# Variants of a minibinder against a phosphoadenosine phosphosulfate reductase family protein

The target was a phosphoadenosine phosphosulfate reductase family protein: MTPIDHANEVIASVRQKTDRAILFYSCGKDSEVLLDLMAPHFKEIVCVFMYFVKGLDHIDNYLRAVKARYANVTILQVPHWTLTRVLRCGLYCIPNPNVKLLSLKDVDESVRMKTGISYSFYGMKQSDGMNRCLMLRGYENEAISNTNKVYPLSKWKKSDVMAYIKAKKLPEPISYNKNKSQGLTFLPEVFDYLRRHYPQDLEKIYKVFPLSRNILLRYDEEKRAAAQIQAK

The starting minibinder was: GPMTRKEAEDEQIRILQRVFRIAQRSFSLLEAEDYESAEKILLDLIEILKEEDRESIFEENKRRIRNLISSVKEELEIVQEKLRQ

Folding the sequences together gives this model.
């Protein structure tokens, strides 16, 4: 059985149980392929995007294009479960000890309650690493957990994902020049990209993470110092 | 003075970036429900932060490092509870 035949078998088996599905949609290549595979089968797919900073224009532009491509997609944006840890411990912000720590399971359960949907789809695959391989091999058909989490890309390799994207002419996932990120990354290169192309997004990031302003300040100082050395 | 403040800020950014990268690895393990590997990563992070605390000469950075250690220990306790189940 080919990886795509397995994925279609998994999707079809879940479709026998429900005509609406949740998809945790990260804007990455795996979730993009999974959405394209799921779209012909379900009456509604609720794509859940977990954000670190709400309302980033470059993210909203991408999600708008996704919704325009698939008539049966609803976008639901919720805080990323790791954001609770970032805010509580004060990574680039003042620590807030009142933030309740949430897990991915908590977010999944909350989305299921809000939507009334009992099946959540994830783009994880066995080829992602040893831990993912062991987890997925233990599930029904290597793809369906006992808590209705569904992993149709389980048997796919990165090459299968990339071949599918090319064959279907799917859009490129979000990229920051050479830095792929499914969420906020506190790297000078990512911040420099946002400064050049989406400065309003960078201001939104600074509002949530004020101490991250220092990242570009240090970067600019290093460039200025290097330029002074060369001018001599 | 201004150079001492710049040095403290540079150190703070380096520490925060290092912590964030390691924390992201632990988040991936928690997402996969690999609590044994997540425990190992969190224990390593605590030791890294303790070394940073010992080596820093800036009191503001030491305070932030100690707060980060407290936060990582809280996460470690959650992971360890999962391992007991």
């Amino acid at each position: 059985m080919t990886p795509i035949d397995h994925a279609n078998e998994v999707i079809a088996s879940v479709r026998q149980k429900t005509d609406r599905a949740i998809l945790f949609y990260s804007c990455g290549k795996d979730s993009e392929v999974l959405l394209d595979l799921m779209a012909p089968h379900f009456k509604e797919i609720v794509c859940v995007f977990m954000y670190f900073v709400k309302g980033l224009d470059h993210i909203d532009n991408y999600l708008r294009a996704v919704k325009a491509r698939y008539a049966n997609v609803t976008i639901l944006q919720v805080p990323h479960w790791t954001l609770t840890r970032v805010l509580r411990c004060g990574l680039y912000c003042i620590p807030n000890p009142n933030v309740k720590l949430l897990s991915l399971k908590d977010v999944d359960e909350s989305v299921r309650m809000k939507t009334g949907i009992s099946y959540s789809f994830y783009g994880m695959k066995q080829s992602d690493g040893m831990n993912r391989c062991l987890m997925l091999r233990g599930y029904e058909n290597e793809a369906i957990s006992n808590t209705n989490k569904v992993y149709p890309l389980s048997k796919w390799k990165k090459s299968d994902v990339m071949a599918y994207i090319k064959a279907k002419k799917l859009p490129e996932p979000i990229s920051y020049n050479k830095n792929k990120s499914q969420g906020l990354t506190f790297l000078p290169e990512v911040f420099d990209y946002l400064r050049r192309h989406y400065p309003q997004d960078l201001e939104k990031i600074y509002k949530v993470f004020p101490l991250s302003r220092n990242i570009l300040l240090r970067y600019d100082e290093e460039k200025r110092a290097a330029a002074q050395i060369q001018a001599k | 003075g201004p150079m001492t403040r710049k040095e403290a800020e540079d150190e703070q950014i380096r520490i925060l970036q290092r912590v964030f990268r390691i924390a992201q690895r632990s988040f991936s393990l928690l997402e996969a429900e690999d609590y044994e590997s997540a425990e190992k990563i969190l224990l390593d992070l605590i030791e890294i932060l303790k070394e940073e605390d010992r080596e820093s000469i800036f009191e503001e950075n030491k305070r932030r490092i100690r707060n980060l250690i407290s936060s990582v220990k809280e996460e470690l306790e959650i992971v360890q509870e999962k391992l007991r189940q």

Every structure and binding outcome described here was computed, and none was measured.

## 1. Ser37Tyr

Ser37Tyr, in the binder's second helix, was disfavored by the calculation relative to the starting design. The serine had only grazed target Asn131. With tyrosine there, the binder could not be placed on the target with confidence, so there were no new contacts to interpret. The ring may have been too bulky for the spot, but that is a guess. The starting design remained the running best.

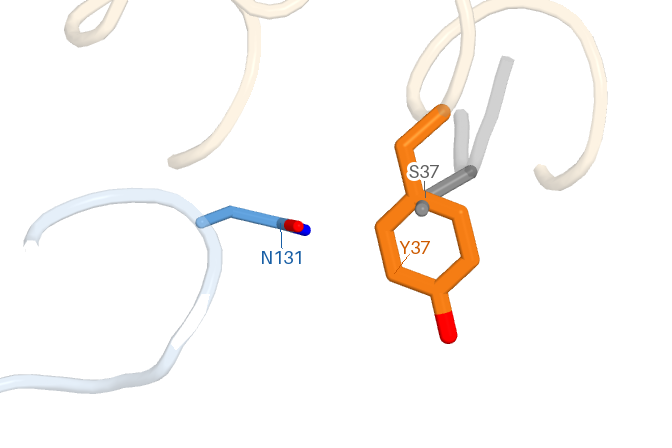
Ser37Tyr beside target Asn131, with the old side chain in gray, the new one in orange and the target in blue. The close-ups each come from a single predicted structure, whose polar contacts are dashed; the text counts only contacts that most of the models share.

## 2. Arg64Asp

Arg64Asp, in the binder's third helix, was predicted to destabilize the complex and was not kept. The arginine had donated a hydrogen bond to the backbone of target Gly90, in a loop. Aspartate is shorter, carries the opposite charge and normally has no hydrogen to offer a backbone carbonyl. Loss of that bond is a plausible cause, although the variant gave no reliable bound structure in which to check it.

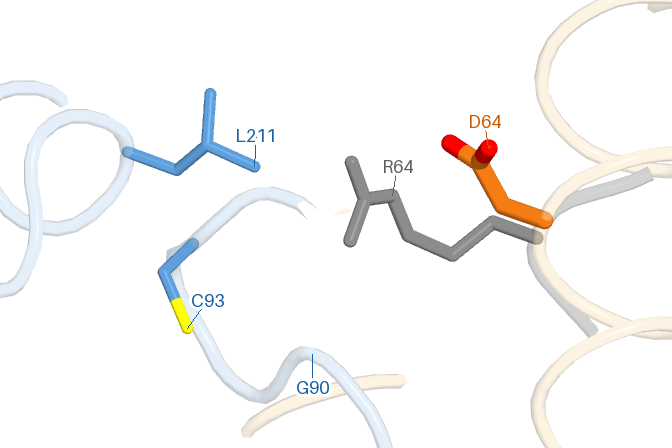
Arg64Asp with target Gly90, Cys93 and Leu211.

## 3. Leu16Phe

With Leu16Phe, in the binder's first helix, predicted affinity rose sharply. The leucine had rested against target Tyr92 alone, whereas the phenylalanine kept that contact and also reached target Leu91 and Leu211. A broad aromatic ring probably covered this hydrophobic patch more fully, spanning from the target's loop to a nearby helix. Elsewhere, binder Ala32 met target Asn131, and binder Leu68 met target Leu91. This variant became the running best.

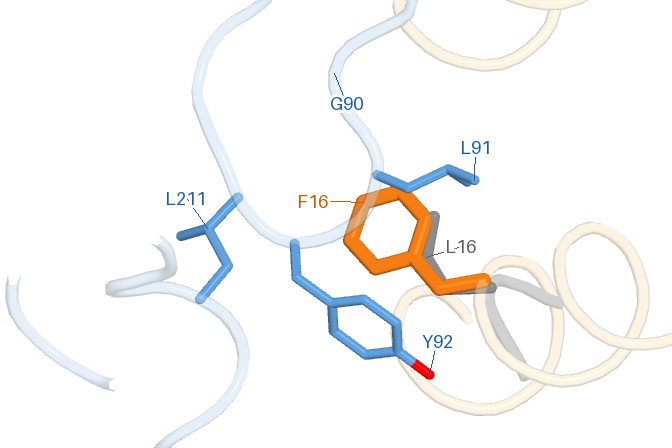
Leu16Phe with target Gly90, Leu91, Tyr92 and Leu211.

## 4. Ile13Val and Gln17Val

Ile13Val and Gln17Val, made together in the binder's first helix, left the modelled interaction much weaker. Ile13 had lain against target Tyr92, Asn214 and Ile215, and the shorter valine gave up Tyr92 while picking up target Arg218. Binder position 17 kept its hydrogen bond to Tyr92, which used the main chain and so did not require glutamine.

Binder Arg14 now pressed close to the like charge of target Arg218, while binder Phe16 and Val19 lost touch with target Leu211 and Leu91, respectively. Looser packing and charge repulsion could explain the drop, but neither mutation can be blamed individually. Both were discarded.

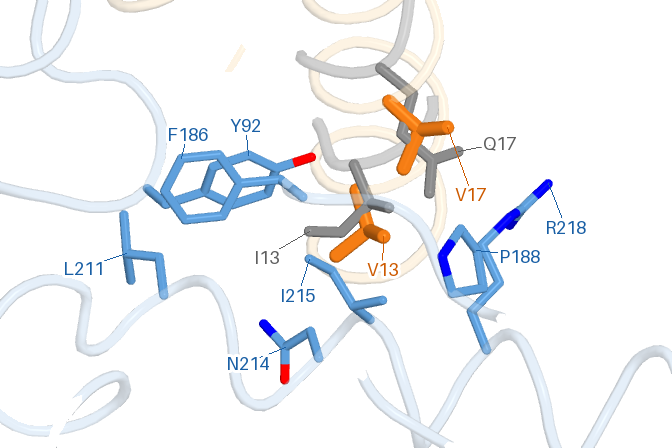
Ile13Val and Gln17Val with target residues including Tyr92, Leu211, Asn214, Ile215 and Arg218.

## 5. Leu29Ala

Leu29Ala, late in the binder's first helix, was favored by the calculation. Leucine and alanine alike made only glancing contact with target Asn131, and the hydrogen bond from binder Glu31 to target Trp81 disappeared. The contacts therefore did not explain the gain, though they suggested that the leucine had been contributing little to the interface. Ala29 joined Phe16 in the running best.

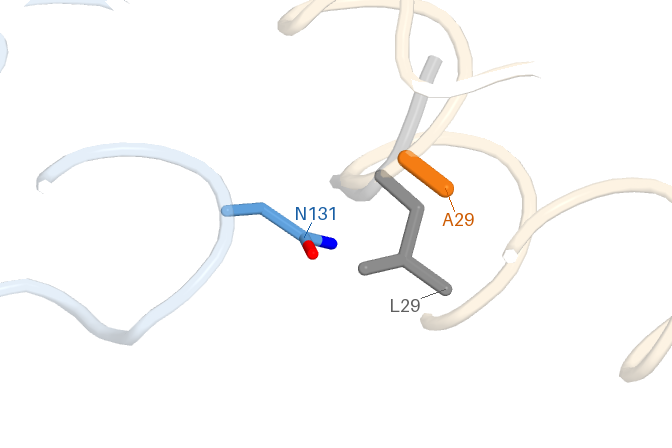
Leu29Ala with target Asn131.

## 6. Glu9Trp and Phe27Leu

The variant combining Glu9Trp and Phe27Leu, both in the first helix, was expected to be a far weaker binder. Binder Glu9 had scarcely reached target Asn214, but binder Phe27 had sat against Trp81, Thr82 and Arg85 on a target helix. The calculation settled on no trustworthy arrangement for the mutant complex. Leucine may have been a poor substitute for a flat ring against tryptophan and arginine, or the added bulk at position 9 may have interfered. The two effects could not be separated, and neither mutation was kept.

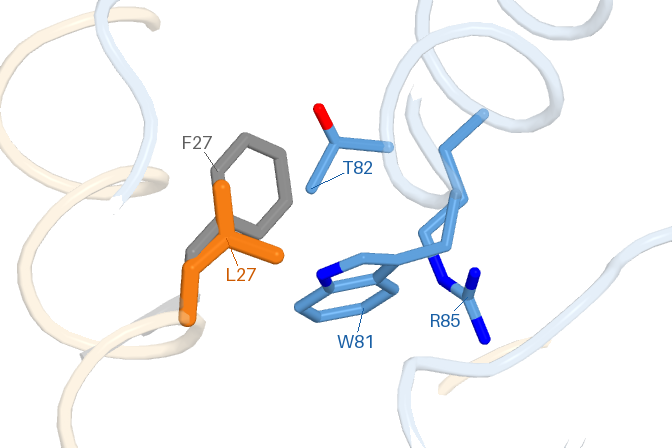
Phe27Leu with target Trp81, Thr82 and Arg85.

## 7. Leu68Tyr

After Leu68Tyr, in the binder's third helix, predicted affinity fell steeply. Like the leucine, the tyrosine touched target Cys89 and Leu91, and it even added a hydrogen bond to the backbone of target Gly90. Farther along the helix, however, binder Glu75 lost its packing against target Arg85. These modest changes hardly accounted for so large a fall. Perhaps the long, polar-tipped ring fitted only at a cost to how the helix sat. The running best retained leucine.

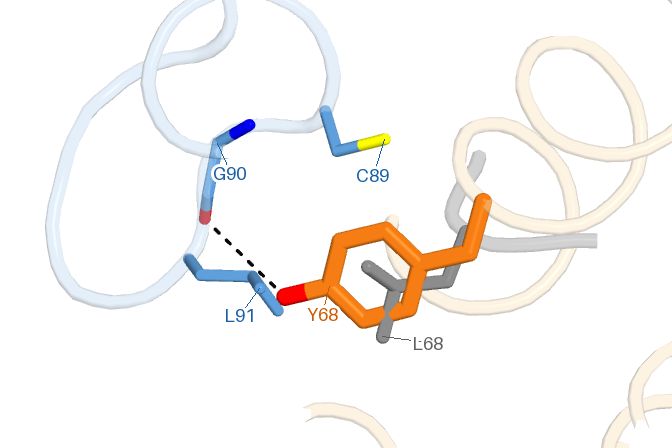
Leu68Tyr with target Cys89, Gly90 and Leu91.

## 8. Ser71Trp

Ser71Trp, one turn farther along the binder's third helix, was strongly disfavored by the calculation. The serine had contacted target Cys89, and the tryptophan extended to target Arg85 as well. Over in the first helix, binder Leu30 came away from target Trp81, and binder Glu31 lost contact with target Met124 while regaining its hydrogen bond to Trp81. Such distant changes suggest that the large indole acted as a wedge and shifted the binder. The mutation was dropped.

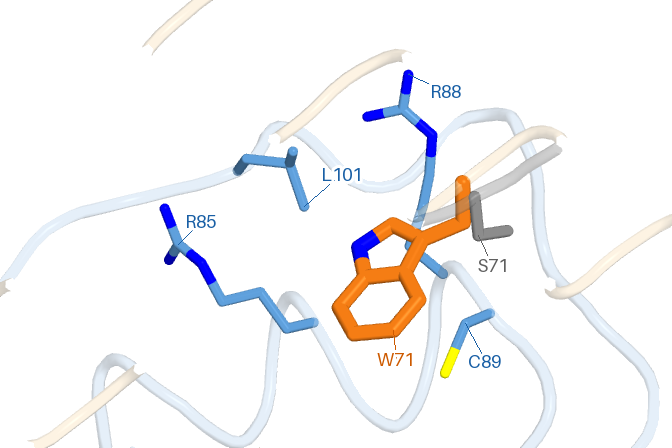
Ser71Trp with target Arg85, Arg88, Cys89 and Leu101.

## 9. Phe16Ile

Phe16Ile, back in the binder's first helix, was predicted to destabilize the complex severely. Isoleucine still met target Leu91 and Tyr92 but fell short of Leu211. Binder Ile13 also lost its hold on target Tyr92 and Ile215. New packing of binder Gln17 against Tyr92 did not appear to compensate, nor did the separation of binder Asp10 from the like-charged target Glu221.

Leucine and isoleucine had both missed Leu211 and both fared much worse than phenylalanine, which suggests that this site rewards the ring's reach and shape beyond simple hydrophobicity. Phe16 stayed.

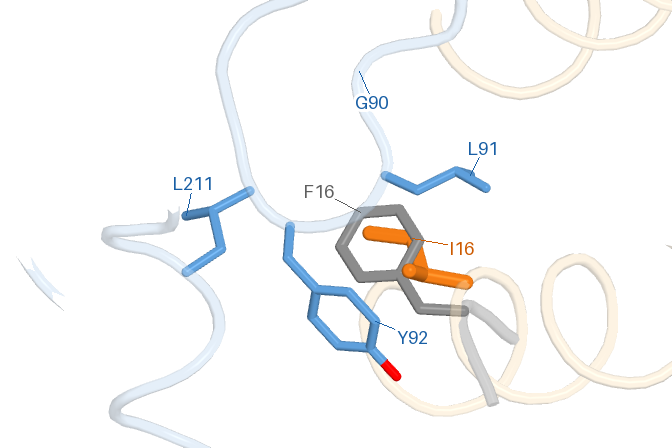
Phe16Ile with target Gly90, Leu91, Tyr92 and Leu211.

## 10. Lys6Ala

Lys6Ala, near the start of the binder's first helix, left predicted affinity essentially unchanged. The lysine had formed a salt bridge with target Glu221, whereas the alanine made no lasting contact with the target. Ion pairs open to water often contribute little net energy, because both charges are well solvated when apart, and that may have been true here. The running best kept its lysine.

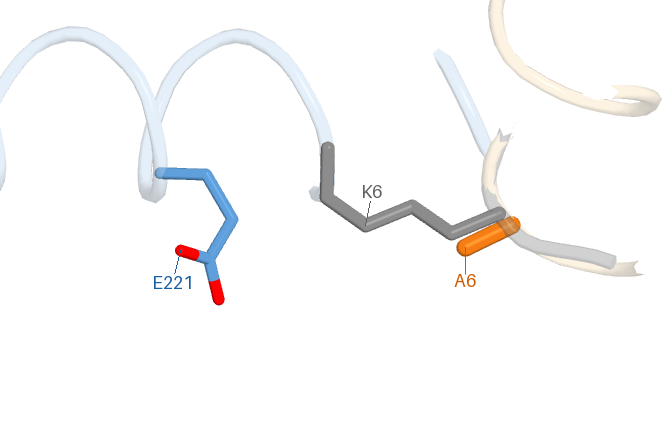
Lys6Ala with target Glu221.

## 11. Ala23Leu and Leu68Ile

With Ala23Leu in the binder's first helix and Leu68Ile in its third, the modelled interaction got stronger. Ala23 had made no consistent contact, and the leucine just brushed target Cys89 and Leu91. Ile68 lay against those same target residues, as Leu68 had.

Elsewhere, binder Asn67 gained contact with target Pro95, while binder Glu31, Ala32 and Glu75 lost packing against target Leu104, Met135 and Arg85, respectively. A snugger hydrophobic fit around Cys89 and Leu91 may have outweighed those losses, but the credit belongs to the pair, since neither mutation was tried alone. Both entered the running best.

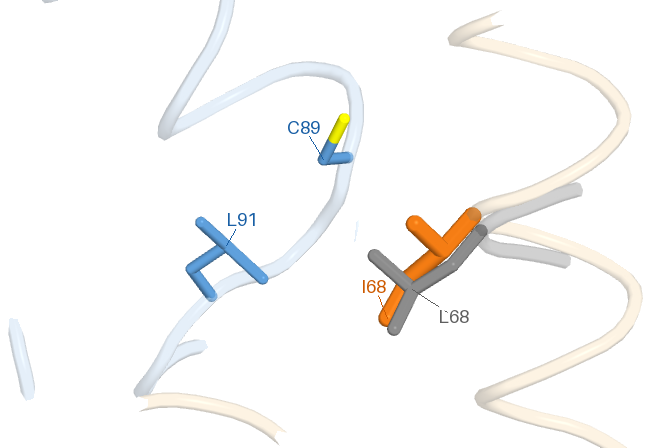
Leu68Ile with target Cys89 and Leu91.

## 12. Ser71Val

Ser71Val, in the binder's third helix, was predicted to stabilize the complex. Valine preserved the serine's contact with target Cys89 and added target Arg88, and binder Glu74 came to rest on target Leu101. Arginine has a hydrocarbon stem beneath its charged tip, against which a small nonpolar side chain can lie. Valine probably filled space that serine had left open, without the crowding suspected for tryptophan. It was carried forward.

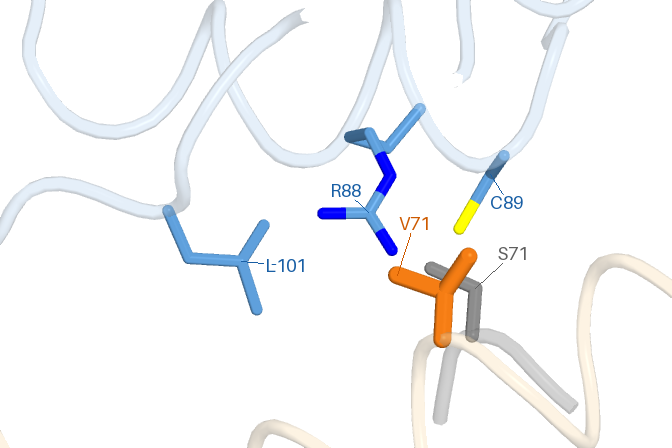
Ser71Val with target Arg88, Cys89 and Leu101.

## 13. Ile68Val and Ile78Met

Ile68Val and Ile78Met, paired in the binder's third helix, were neither favored nor disfavored by the calculation. In the running best, Ile68 now leaned only on target Cys89, and valine did the same. Binder Ile78 had barely reached target Leu101, and the longer, flexible methionine made fuller contact. Each mutation may have been neutral, or a loss at one site may have offset a gain at the other. Neither was adopted.

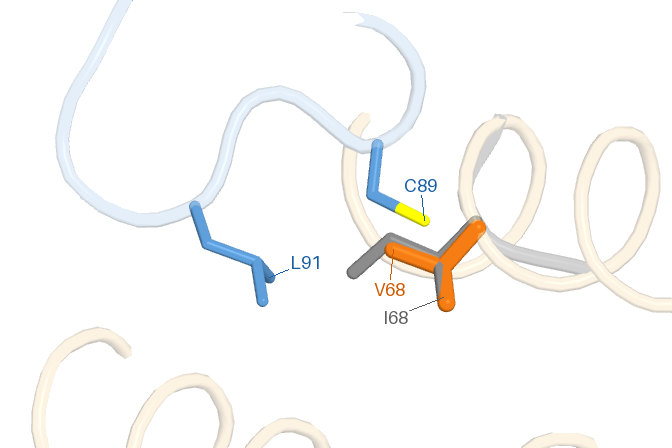
Ile68Val with target Cys89 and Leu91.

## 14. Glu33Met

Glu33Met, in the loop after the binder's first helix, made no appreciable difference to the modelled interaction. The glutamate had lain against target Met135, hydrogen-bonded to target Tyr139 and formed a salt bridge with target Lys149. Methionine kept only the Met135 contact, and the hydrogen bond from binder Glu31 to target Trp81, present again in the running best, was lost too. These polar bonds may have done little more than repay the cost of shedding water. Glu33 was retained.

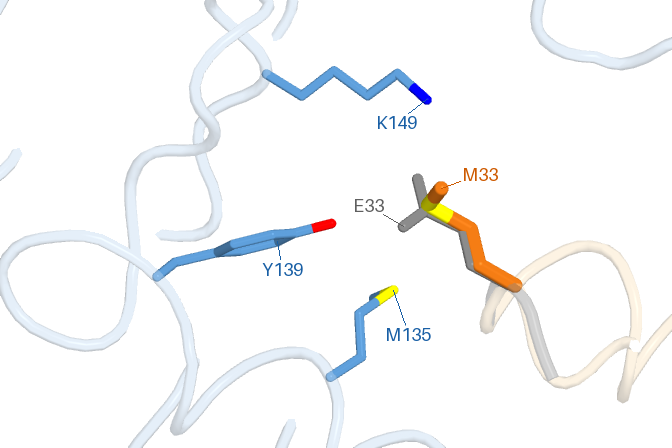
Glu33Met with target Met135, Tyr139 and Lys149.

## 15. Val71Asp

Val71Asp, in the third helix, was expected to give a much weaker binder. The aspartate still touched target Cys89, but it exchanged valine's packing against target Arg88 for a salt bridge. Binder Asn67 lost its hydrogen bonds to the backbone of target Arg88 and Cys89, and binder Phe20 parted from target Thr185. Partly burying a carboxylate and disturbing the neighboring bonds probably cost more than the ion pair returned. Valine remained in the running best.

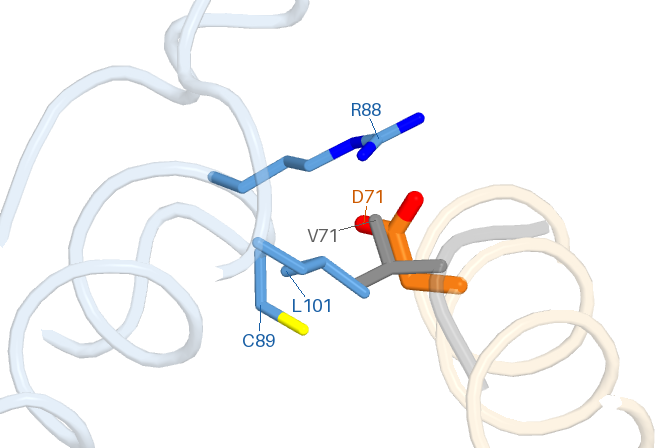
Val71Asp with target Arg88, Cys89 and Leu101.

## The final design

The best design overall was variant 12, carrying Leu16Phe, Ala23Leu, Leu29Ala, Leu68Ile and Ser71Val. Its interface was modelled with confidence, and it was predicted to be a far stronger binder than the starting design.

Its sequence was: GPMTRKEAEDEQIRIFQRVFRILQRSFSALEAEDYESAEKILLDLIEILKEEDRESIFEENKRRIRNIISVVKEELEIVQEKLRQ

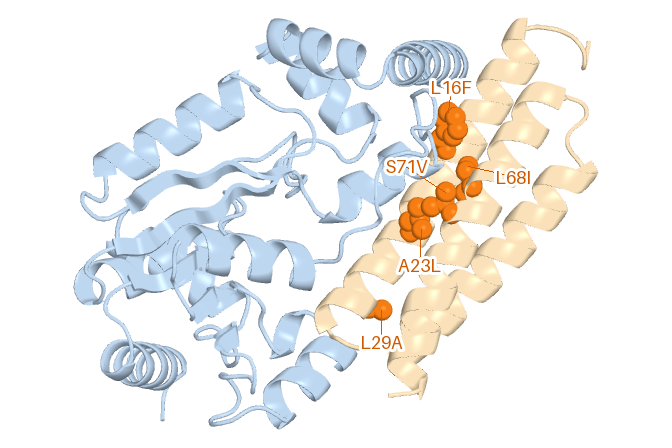
The whole final complex, with the target in pale blue, the binder in pale orange and the side chains that differ from the start as orange spheres.

## What this target wants from a binder

The predictions favored well-fitted hydrophobic packing around target Arg88 to Tyr92, supplied by the binder's first and third helices. The clearest preference was for phenylalanine at binder position 16, spanning target Leu91, Tyr92 and Leu211. Binder position 71 did best with a small nonpolar side chain, valine. Position 68 suited a branched aliphatic residue, with isoleucine favored in combination with leucine at 23. Alanine was preferred to leucine at 29, for reasons the contacts did not reveal.

Other parts of the final interface rested on less direct evidence. Binder Ile13, against target Tyr92, and binder Phe27, against target Trp81, Thr82 and Arg85, seem worth preserving, although each was changed only within a disfavored pair. Binder Arg64 and Asn67 hydrogen-bonded to the target backbone, and arginine was favored over aspartate at 64. Binder Phe20, against target Val86, Leu91, Thr185 and Phe186, and binder Glu31, against target Trp81, Met124 and Arg132, were well engaged but never varied.

The calculation was largely indifferent to losing the salt bridges at binder positions 6 and 33, and a new polar bond did not rescue a mutation at 68 or 71. The predictions argued against tyrosine at 37 or 68, tryptophan or aspartate at 71, and leucine or isoleucine in place of the ring at 16.